Variants of a minibinder against a Leptospira anti-sigma factor antagonist

The target was an anti-sigma factor antagonist from Leptospira.

Target sequence: MFQYEVKRENEKVIIILNGSLSLRDTPKLKTEIKELIDSDSIKELVLDFKYLSYLDSSGIGILLHTYSWTKEKNKKVKMVHVSNEIKTIFSVANLLEMFEIE

Starting minibinder sequence: SEEELKKKRKEEKDALEFMEDGMDFFKKNAKKKVPPKVLKEAEKFAKDTLKIVKEFIEEMIKEGFDEKELEILEEYNKKLLKIVKKLKAKQ

Predicted structure:
């Protein structure tokens, strides 16, 4: 099961990802992320992976789109609390170099 | 309703696009030399993705599917199988 929570700190928005992000979950997450990136009051998007246990290729796809959208809008994107398991997947595909990861 | 079905088909197309983009990126950017443990995790990732795609195809057939969307999913299966085979060969 996948859920997310949105927290806002001034011009920064934090999306806390929870559970398993897969094919069935990415359209709803796309809508949320796109609306936030299109907002004039948001300058930075933080994706929090602390509670995310799984990511499939559609999850990678939505991360790639998020990167593209923030770049188009000249906004910052950061990923925090990325687990070793997810970092392993990212390192195979050089995703660690695209995002500011903590 | 026609509007609800149209919205569902749009969401399915978006999900398939994300899946394809993620796998294409993974395939194009996969490092040639990585530790065996990393290859094992990448293989598991690809196999789990294949399972999810298969379940999604079964759902679409049960609920009424668009033949074009099925062709897209079958192409994703071919790409995922190639990636799994490539990852296994590196081990």
């Amino acid at each position: 099961m996948f859920q997310y929570e949105v927290k806002r700190e001034n011009e920064k928005v934090i999306i806390i990802l929870n559970g398993s992000l897969s094919l069935r979950d990415t359209p709803k997450l796309k809508t949320e992320i796109k609306e936030l990136i299109d907002s004039d009051s948001i300058k930075e998007l933080v994706l929090d992976f602390k509670y995310l246990s799984y990511l499939d290729s559609s999850g990678i796809g939505i991360l790639l789109h998020t990167y593209s959208w923030t770049k188009e809008k000249n906004k910052k994107v950061k990923m925090v609390h990325v687990s070793n398991e997810i970092k392993t997947i990212f390192s195979v595909a050089n995703l660690l170099e695209m995002f500011e990861i903590e | 309703s026609e509007e609800e079905l149209k919205k569902k088909r749009k969401e399915e197309k978006d999900a398939l696009e994300f899946m394809e983009d993620g796998m294409d990126f993974f395939k194009k950017n996969a490092k040639k030399k990585v530790p065996p443990k990393v290859l094992k995790e990448a293989e598991k990732f690809a196999k789990d993705t294949l399972k999810i795609v298969k379940e999604f195809i079964e759902e679409m057939i049960k609920e009424g599917f668009d033949e074009k969307e099925l062709e897209i999913l079958e192409e994703y299966n071919k790409k995922l199988l190639k990636i799994v085979k490539k990852l296994k060969a590196k081990q």

All structures and binding outcomes described here were predicted in silico from a model's assessment of the interface, and none was measured.

1. The edit F56D, in binder helix 2, improved the modelled interface, and this mutant became the baseline. The starting design could not be placed reliably on the target, whereas the mutant docked with its Asp56 just reaching target Ser22. So marginal a contact explained little, although the site probably suited a small polar side chain better than a phenyl ring.

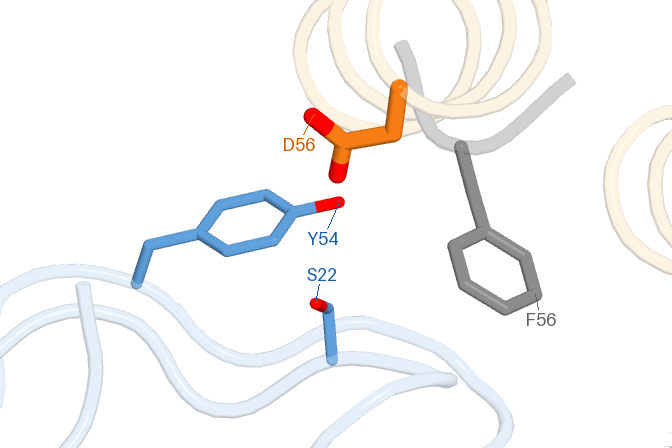
F56D near target Ser22 and Tyr54, with the old binder laid onto the new pose, the old side chain in gray, the new one in orange and target residues in blue. Dashes in these pictures mark polar contacts in a single prediction; only those that persist from model to model count as bonds in the text.

2. With F45L, also in helix 2, predicted affinity fell, and the baseline was kept. Binder Phe45 had rested against target Ile89, but the mutant had no dependable binding mode. Leucine, although also hydrophobic, may have lacked the reach to fill this site.

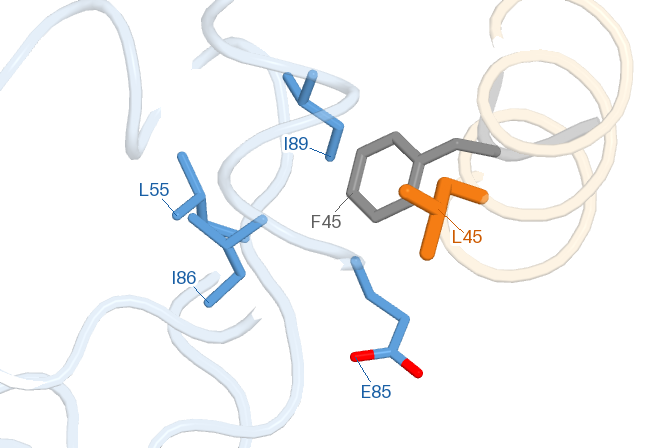
F45L beside target Leu55, Glu85, Ile86 and Ile89.

3. M19G in helix 1 and E41A in helix 2 together sent computed binding sharply up, and both entered the baseline. Binder Met19 had lain against target Ser57 and Ser58, whereas Gly19 hydrogen-bonded to Ser57 through its backbone. Binder Glu41 had hydrogen-bonded to target Thr88, which Ala41 only grazed. Elsewhere, binder Asp14, Phe18 and Phe45 gained contacts with target Lys30, Trp69 and Tyr54, respectively. Removing bulk plausibly let the helices settle closer to the target, but neither edit could be credited alone.

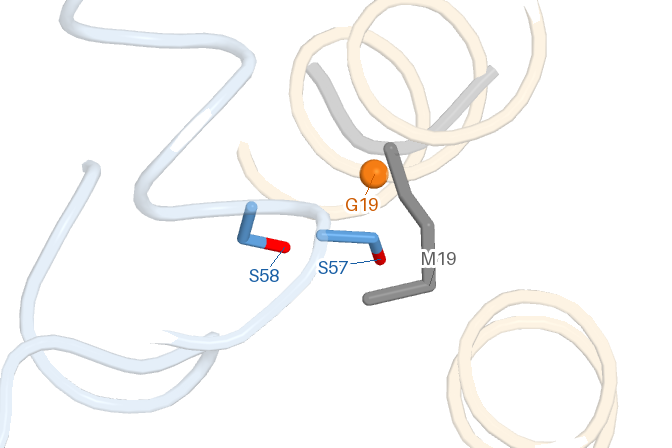
M19G next to target Ser57 and Ser58.

4. The helix 1 mutant M23Y outperformed the baseline in silico and replaced it. Both methionine and tyrosine made only glancing contact with target Ser57, and binder Lys31 lost its packing against target Ser91. The contacts did not account for the gain.

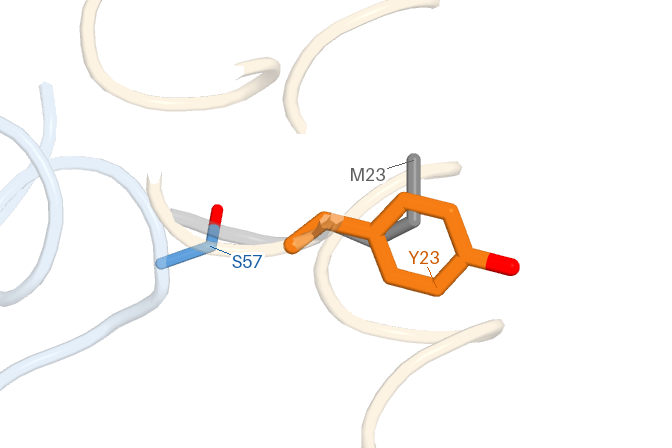
M23Y with target Ser57.

5. Y23F left predicted affinity essentially unchanged, so the baseline retained Tyr23. Phenylalanine skimmed target Ser57 as tyrosine had, while binder Leu80 lost contact with that serine. The tyrosine hydroxyl therefore appeared dispensable.

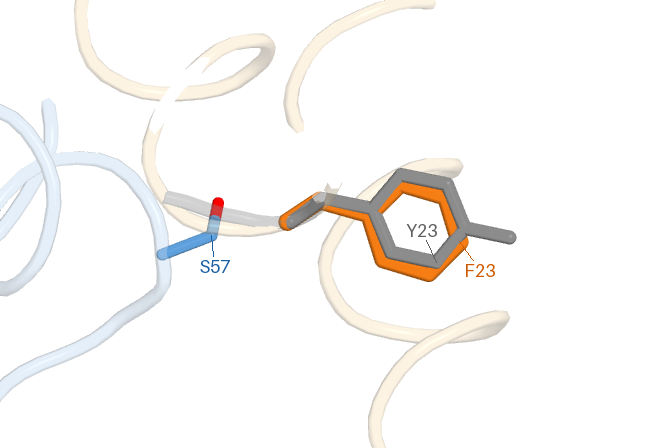
Y23F alongside target Ser57.

6. D56L was predicted to be very harmful and was not kept. In the baseline, binder Asp56 hydrogen-bonded to target Ser22 and lay against Arg24, albeit near the like charge of target Asp25. With leucine, no reliable complex emerged. Since phenylalanine had also fared poorly here, this polar target loop seemed to favor a hydrogen-bonding partner over a hydrophobic one.

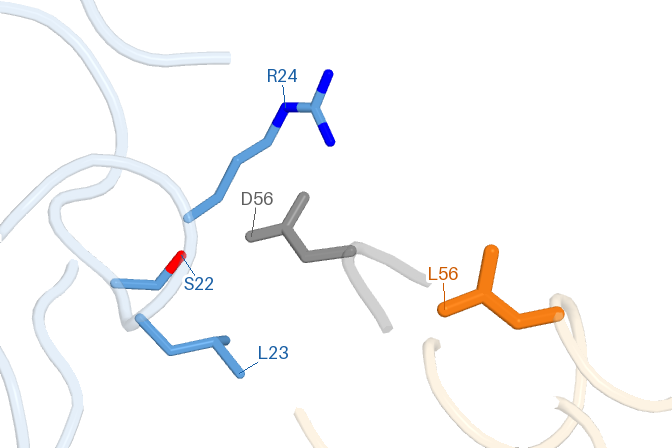
D56L near target Ser22, Leu23 and Arg24, with the mutant laid onto the baseline pose.

7. Under K31Q, in a binder loop, and V53R, in helix 2, the modelled interface deteriorated greatly, and both were discarded. Binder Gln31 kept the backbone hydrogen bond to target Val92 but lost the lysine's salt bridge to Glu97, hydrogen bond to the Ser91 backbone and packing against Asn94. Binder Arg53 preserved the valine's contacts with target Leu23 and Asp56, adding a salt bridge to the latter and contact with Ser22. However, binder Asn29, Asp48 and Ile52 each lost an interaction, with target Asn94, Tyr54 and Ser20, respectively. The new salt bridge apparently could not offset these losses, for which either edit might have been responsible.

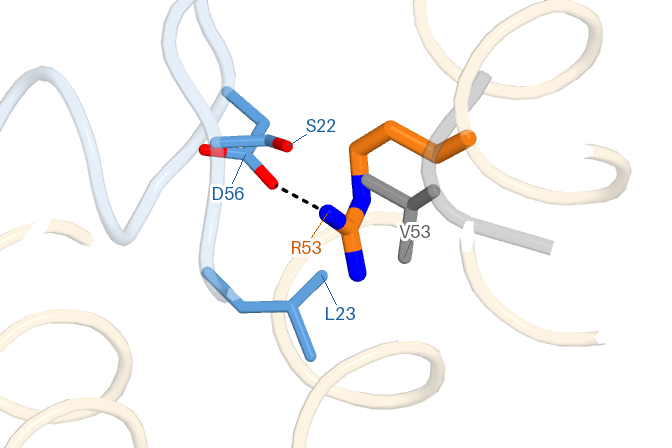
V53R among target Ser22, Leu23 and Asp56.

8. In helix 3, N77D was predicted to be harmless but brought no gain, and the baseline stood. Binder Asn77 had hydrogen-bonded to target Asp56 and Ser57. Aspartate kept the bonds to the serine but lost the one to target Asp56, placing a like charge beside it. Binder Gly19 also lost its hydrogen bond to Ser57, and binder Leu80 its packing there. These changes looked unfavorable and left the neutral outcome unexplained.

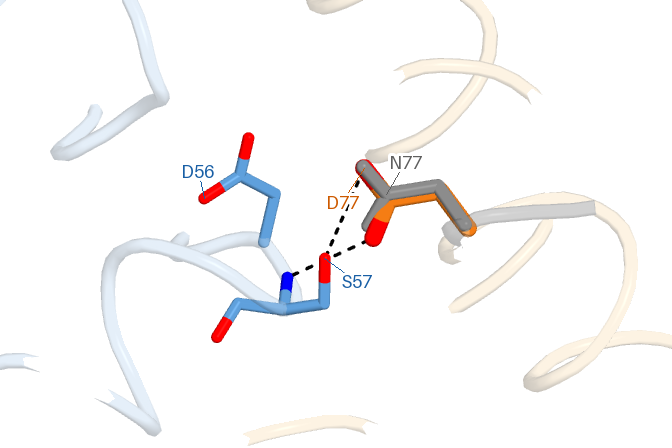
N77D facing target Asp56 and Ser57.

9. Computed binding went down steeply with A42Q in helix 2, so alanine stayed. Both side chains touched target Ile89, but in the mutant binder Phe26 lost contact with that isoleucine and binder Lys31 lost its salt bridge to target Glu97. New contacts from binder Glu17 to target His65 and binder Val38 to target Thr88 did not compensate. The longer, polar glutamine probably crowded a snug hydrophobic site.

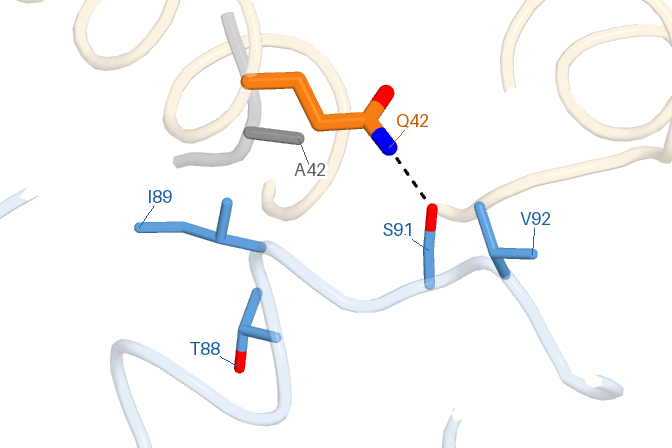
A42Q with target Thr88, Ile89, Ser91 and Val92.

10. The helix 1 mutant F18L performed on a par with the baseline in silico and was not adopted. Leucine no longer reached target Trp69 but retained the ring's contacts with Thr26, Lys30, Ser58, Gly61, Ile62 and His65. Target Lys30 gained a salt bridge to binder Glu17 and was no longer close to the like charge of binder Lys10, although it lost packing with binder Asp14. Binder Ala42 also parted from target Ile89. A smaller hydrophobic residue apparently covered this surface adequately.

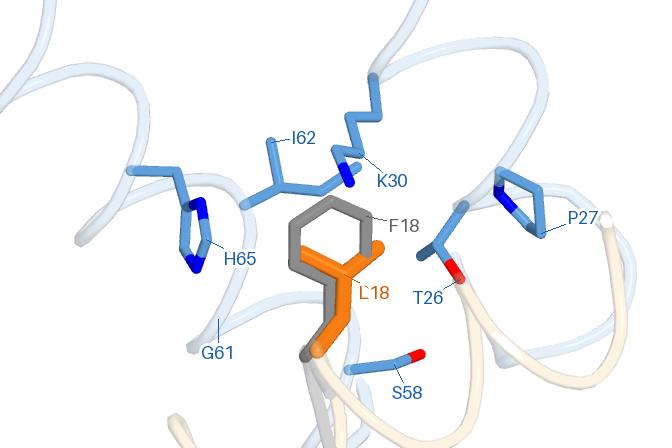
F18L amid target Thr26, Pro27, Lys30, Ser58, Gly61, Ile62 and His65.

11. A41K made no appreciable difference to computed binding, and the baseline kept Ala41. Lysine, like alanine, scarcely met target Thr88, suggesting a peripheral position with room for a long, flexible side chain.

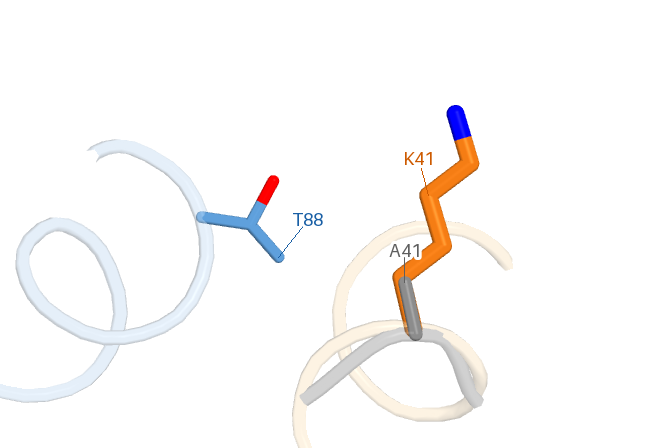
A41K beside target Thr88.

12. Predicted affinity fell with E11L in helix 1, and the edit was dropped. Leucine sat against target Pro27 as glutamate had. Binder Ala41 gained packing with target Thr88, but binder Asp14 and Phe18 lost theirs with target Lys30 and Trp69, and binder Asp48 lost its hydrogen bond to target Tyr54. Exchanging an acidic residue for a hydrophobic one may have shifted how the binder was seated.

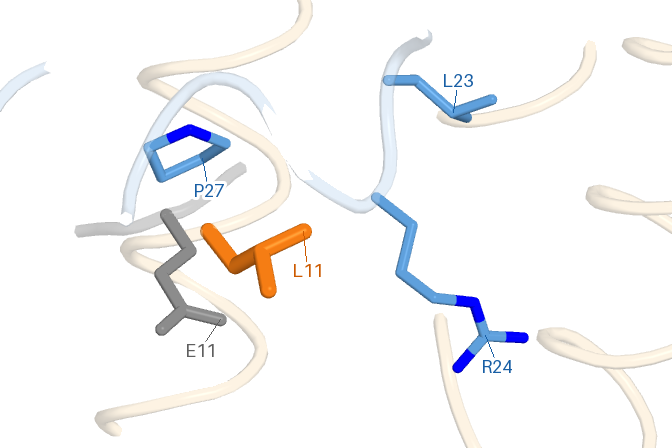
E11L near target Leu23, Arg24 and Pro27.

13. With E11D, the modelled interface held steady, and the baseline was unchanged. Aspartate maintained the contact with target Pro27, and binder Lys31 gained packing against target Val92. Set beside the leucine result, this suggested that polarity or negative charge mattered more than length at binder position 11.

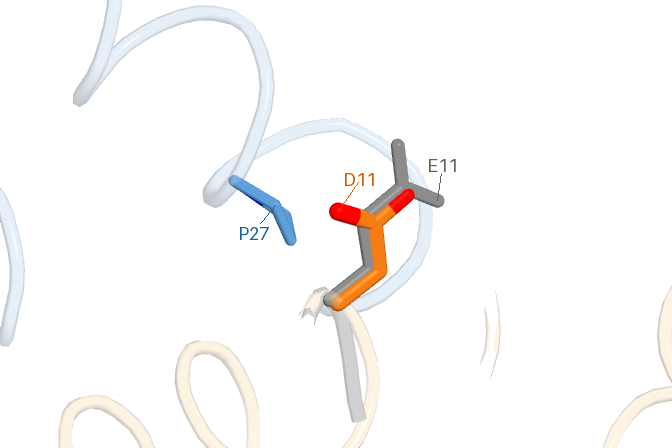
E11D next to target Pro27.

14. The mutant combining A15N and F26W, both in helix 1, underperformed badly in silico and was set aside. Binder Ala15 had contacted target Leu23, and binder Phe26 had nestled against target Ile89, Val92 and Ala93, but the mutant could not be docked with confidence. A polar amide beside the leucine or an oversized indole in the hydrophobic patch could each have been the cause.

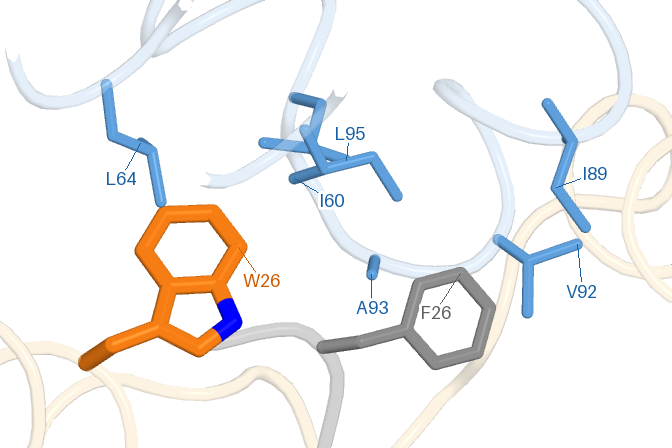
F26W among target Ile60, Leu64, Ile89, Val92, Ala93 and Leu95, with the mutant superimposed on the baseline pose.

15. Y23H in helix 1 with V38A in helix 2 was predicted to be harmful, and neither was retained. Binder His23, like tyrosine, only brushed target Ser57. Binder Val38 had lightly touched target Thr88, Ser91 and Val92, of which alanine reached only Thr88. Binder Asn77 lost a hydrogen bond to target Ser57, while binder Lys31 gained packing with target Ser91. Marginal residues may thus have influenced their neighbors, although the two edits' effects could not be separated.

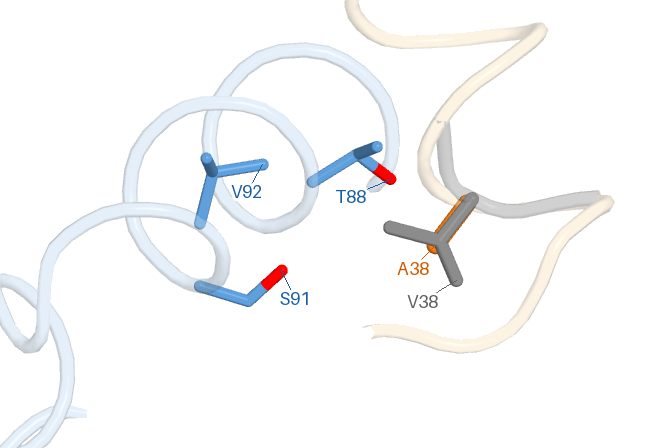
V38A with target Thr88, Ser91 and Val92.

16. After E17H and F25N, both in helix 1, predicted affinity fell sharply, and the baseline remained. Binder Glu17 had hardly engaged target His65, whereas binder Phe25 had been set against target Leu64, Leu95 and Met98. The mutant found no well-defined position on the target. Loss of the ring from that hydrophobic cluster seemed the likelier cause, but F25N was not tested alone.

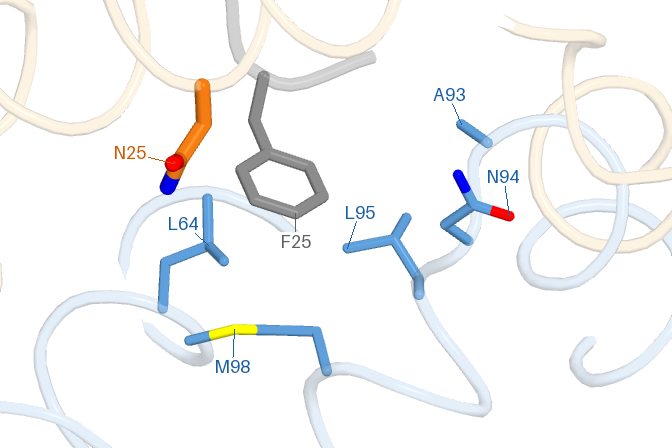
F25N near target Leu64, Ala93, Asn94, Leu95 and Met98, with the mutant overlaid on the baseline pose.

17. Computed binding stayed level with F45M, which was not carried forward. Methionine kept the ring's contacts with target Tyr54, Glu85, Ile86 and Ile89 but missed Leu55. Binder Val34 and Ala41 gained packing with target Val92 and Thr88, while binder Asp48 lost its hydrogen bond to Tyr54. A long, flexible side chain may have replaced phenylalanine better than branched leucine did, although leucine was tested on an earlier baseline.

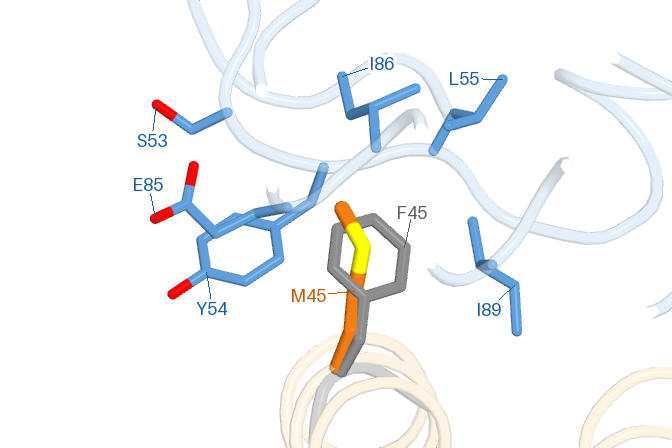
F45M beside target Ser53, Tyr54, Leu55, Glu85, Ile86 and Ile89.

18. The helix 2 edits A41H and M60D made the modelled interface deteriorate severely and were rejected. Binder Ala41 had been at the fringe of target Thr88, while binder Met60 had leaned on target Leu23 and Arg24; the mutant gave no trustworthy complex. Because position 41 had tolerated lysine, placing a charge against target Leu23 was the more plausible cause, though a histidine effect was not excluded.

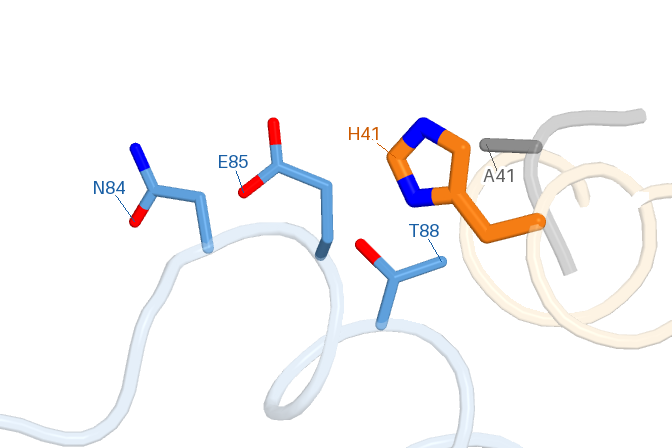
A41H near target Asn84, Glu85 and Thr88, with the mutant placed on the baseline pose.

The best design overall was mutant 4, which carried F56D, M19G, E41A and M23Y and far outperformed the starting design in silico.

Final sequence: SEEELKKKRKEEKDALEFGEDGYDFFKKNAKKKVPPKVLKAAEKFAKDTLKIVKEDIEEMIKEGFDEKELEILEEYNKKLLKIVKKLKAKQ

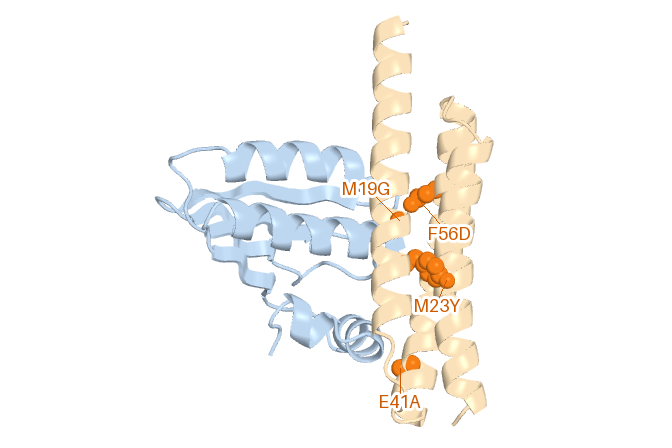
The whole final complex, with the target in pale blue, the binder in pale orange and side chains that differ from the start as orange spheres.

Taken together, the predictions favored large hydrophobic side chains against the target's helices. Binder Phe18 covered the surface around target Gly61 and Ile62, binder Phe25 met target Leu64, Leu95 and Met98, and binder Phe26 and Phe45 converged on target Ile89. Leucine was tolerated at position 18 and methionine at 45. Nonpolar binder residues, including Ala15, Val53 and Met60, surrounded target Leu23. The binder fared best with a small residue at position 42, and probably at 19, and with tyrosine or phenylalanine at 23.

Among polar contacts, the favored design paired binder Asp56 with target Ser22, binder Lys31 with target Glu97, and binder Asn77 with target Asp56 and Ser57. Binder Asp14 and Glu63 formed salt bridges to target Lys30 and Arg24 but were never varied, and either acidic residue served at binder position 11. The predictions argued against hydrophobic replacements at binder positions 11 and 56, glutamine at 42 and leucine at 45. With less certainty, since the evidence came from paired edits, they also argued against polar residues at 15, 25 and 60, added bulk at 26 and 53, and removal of the charge at 31.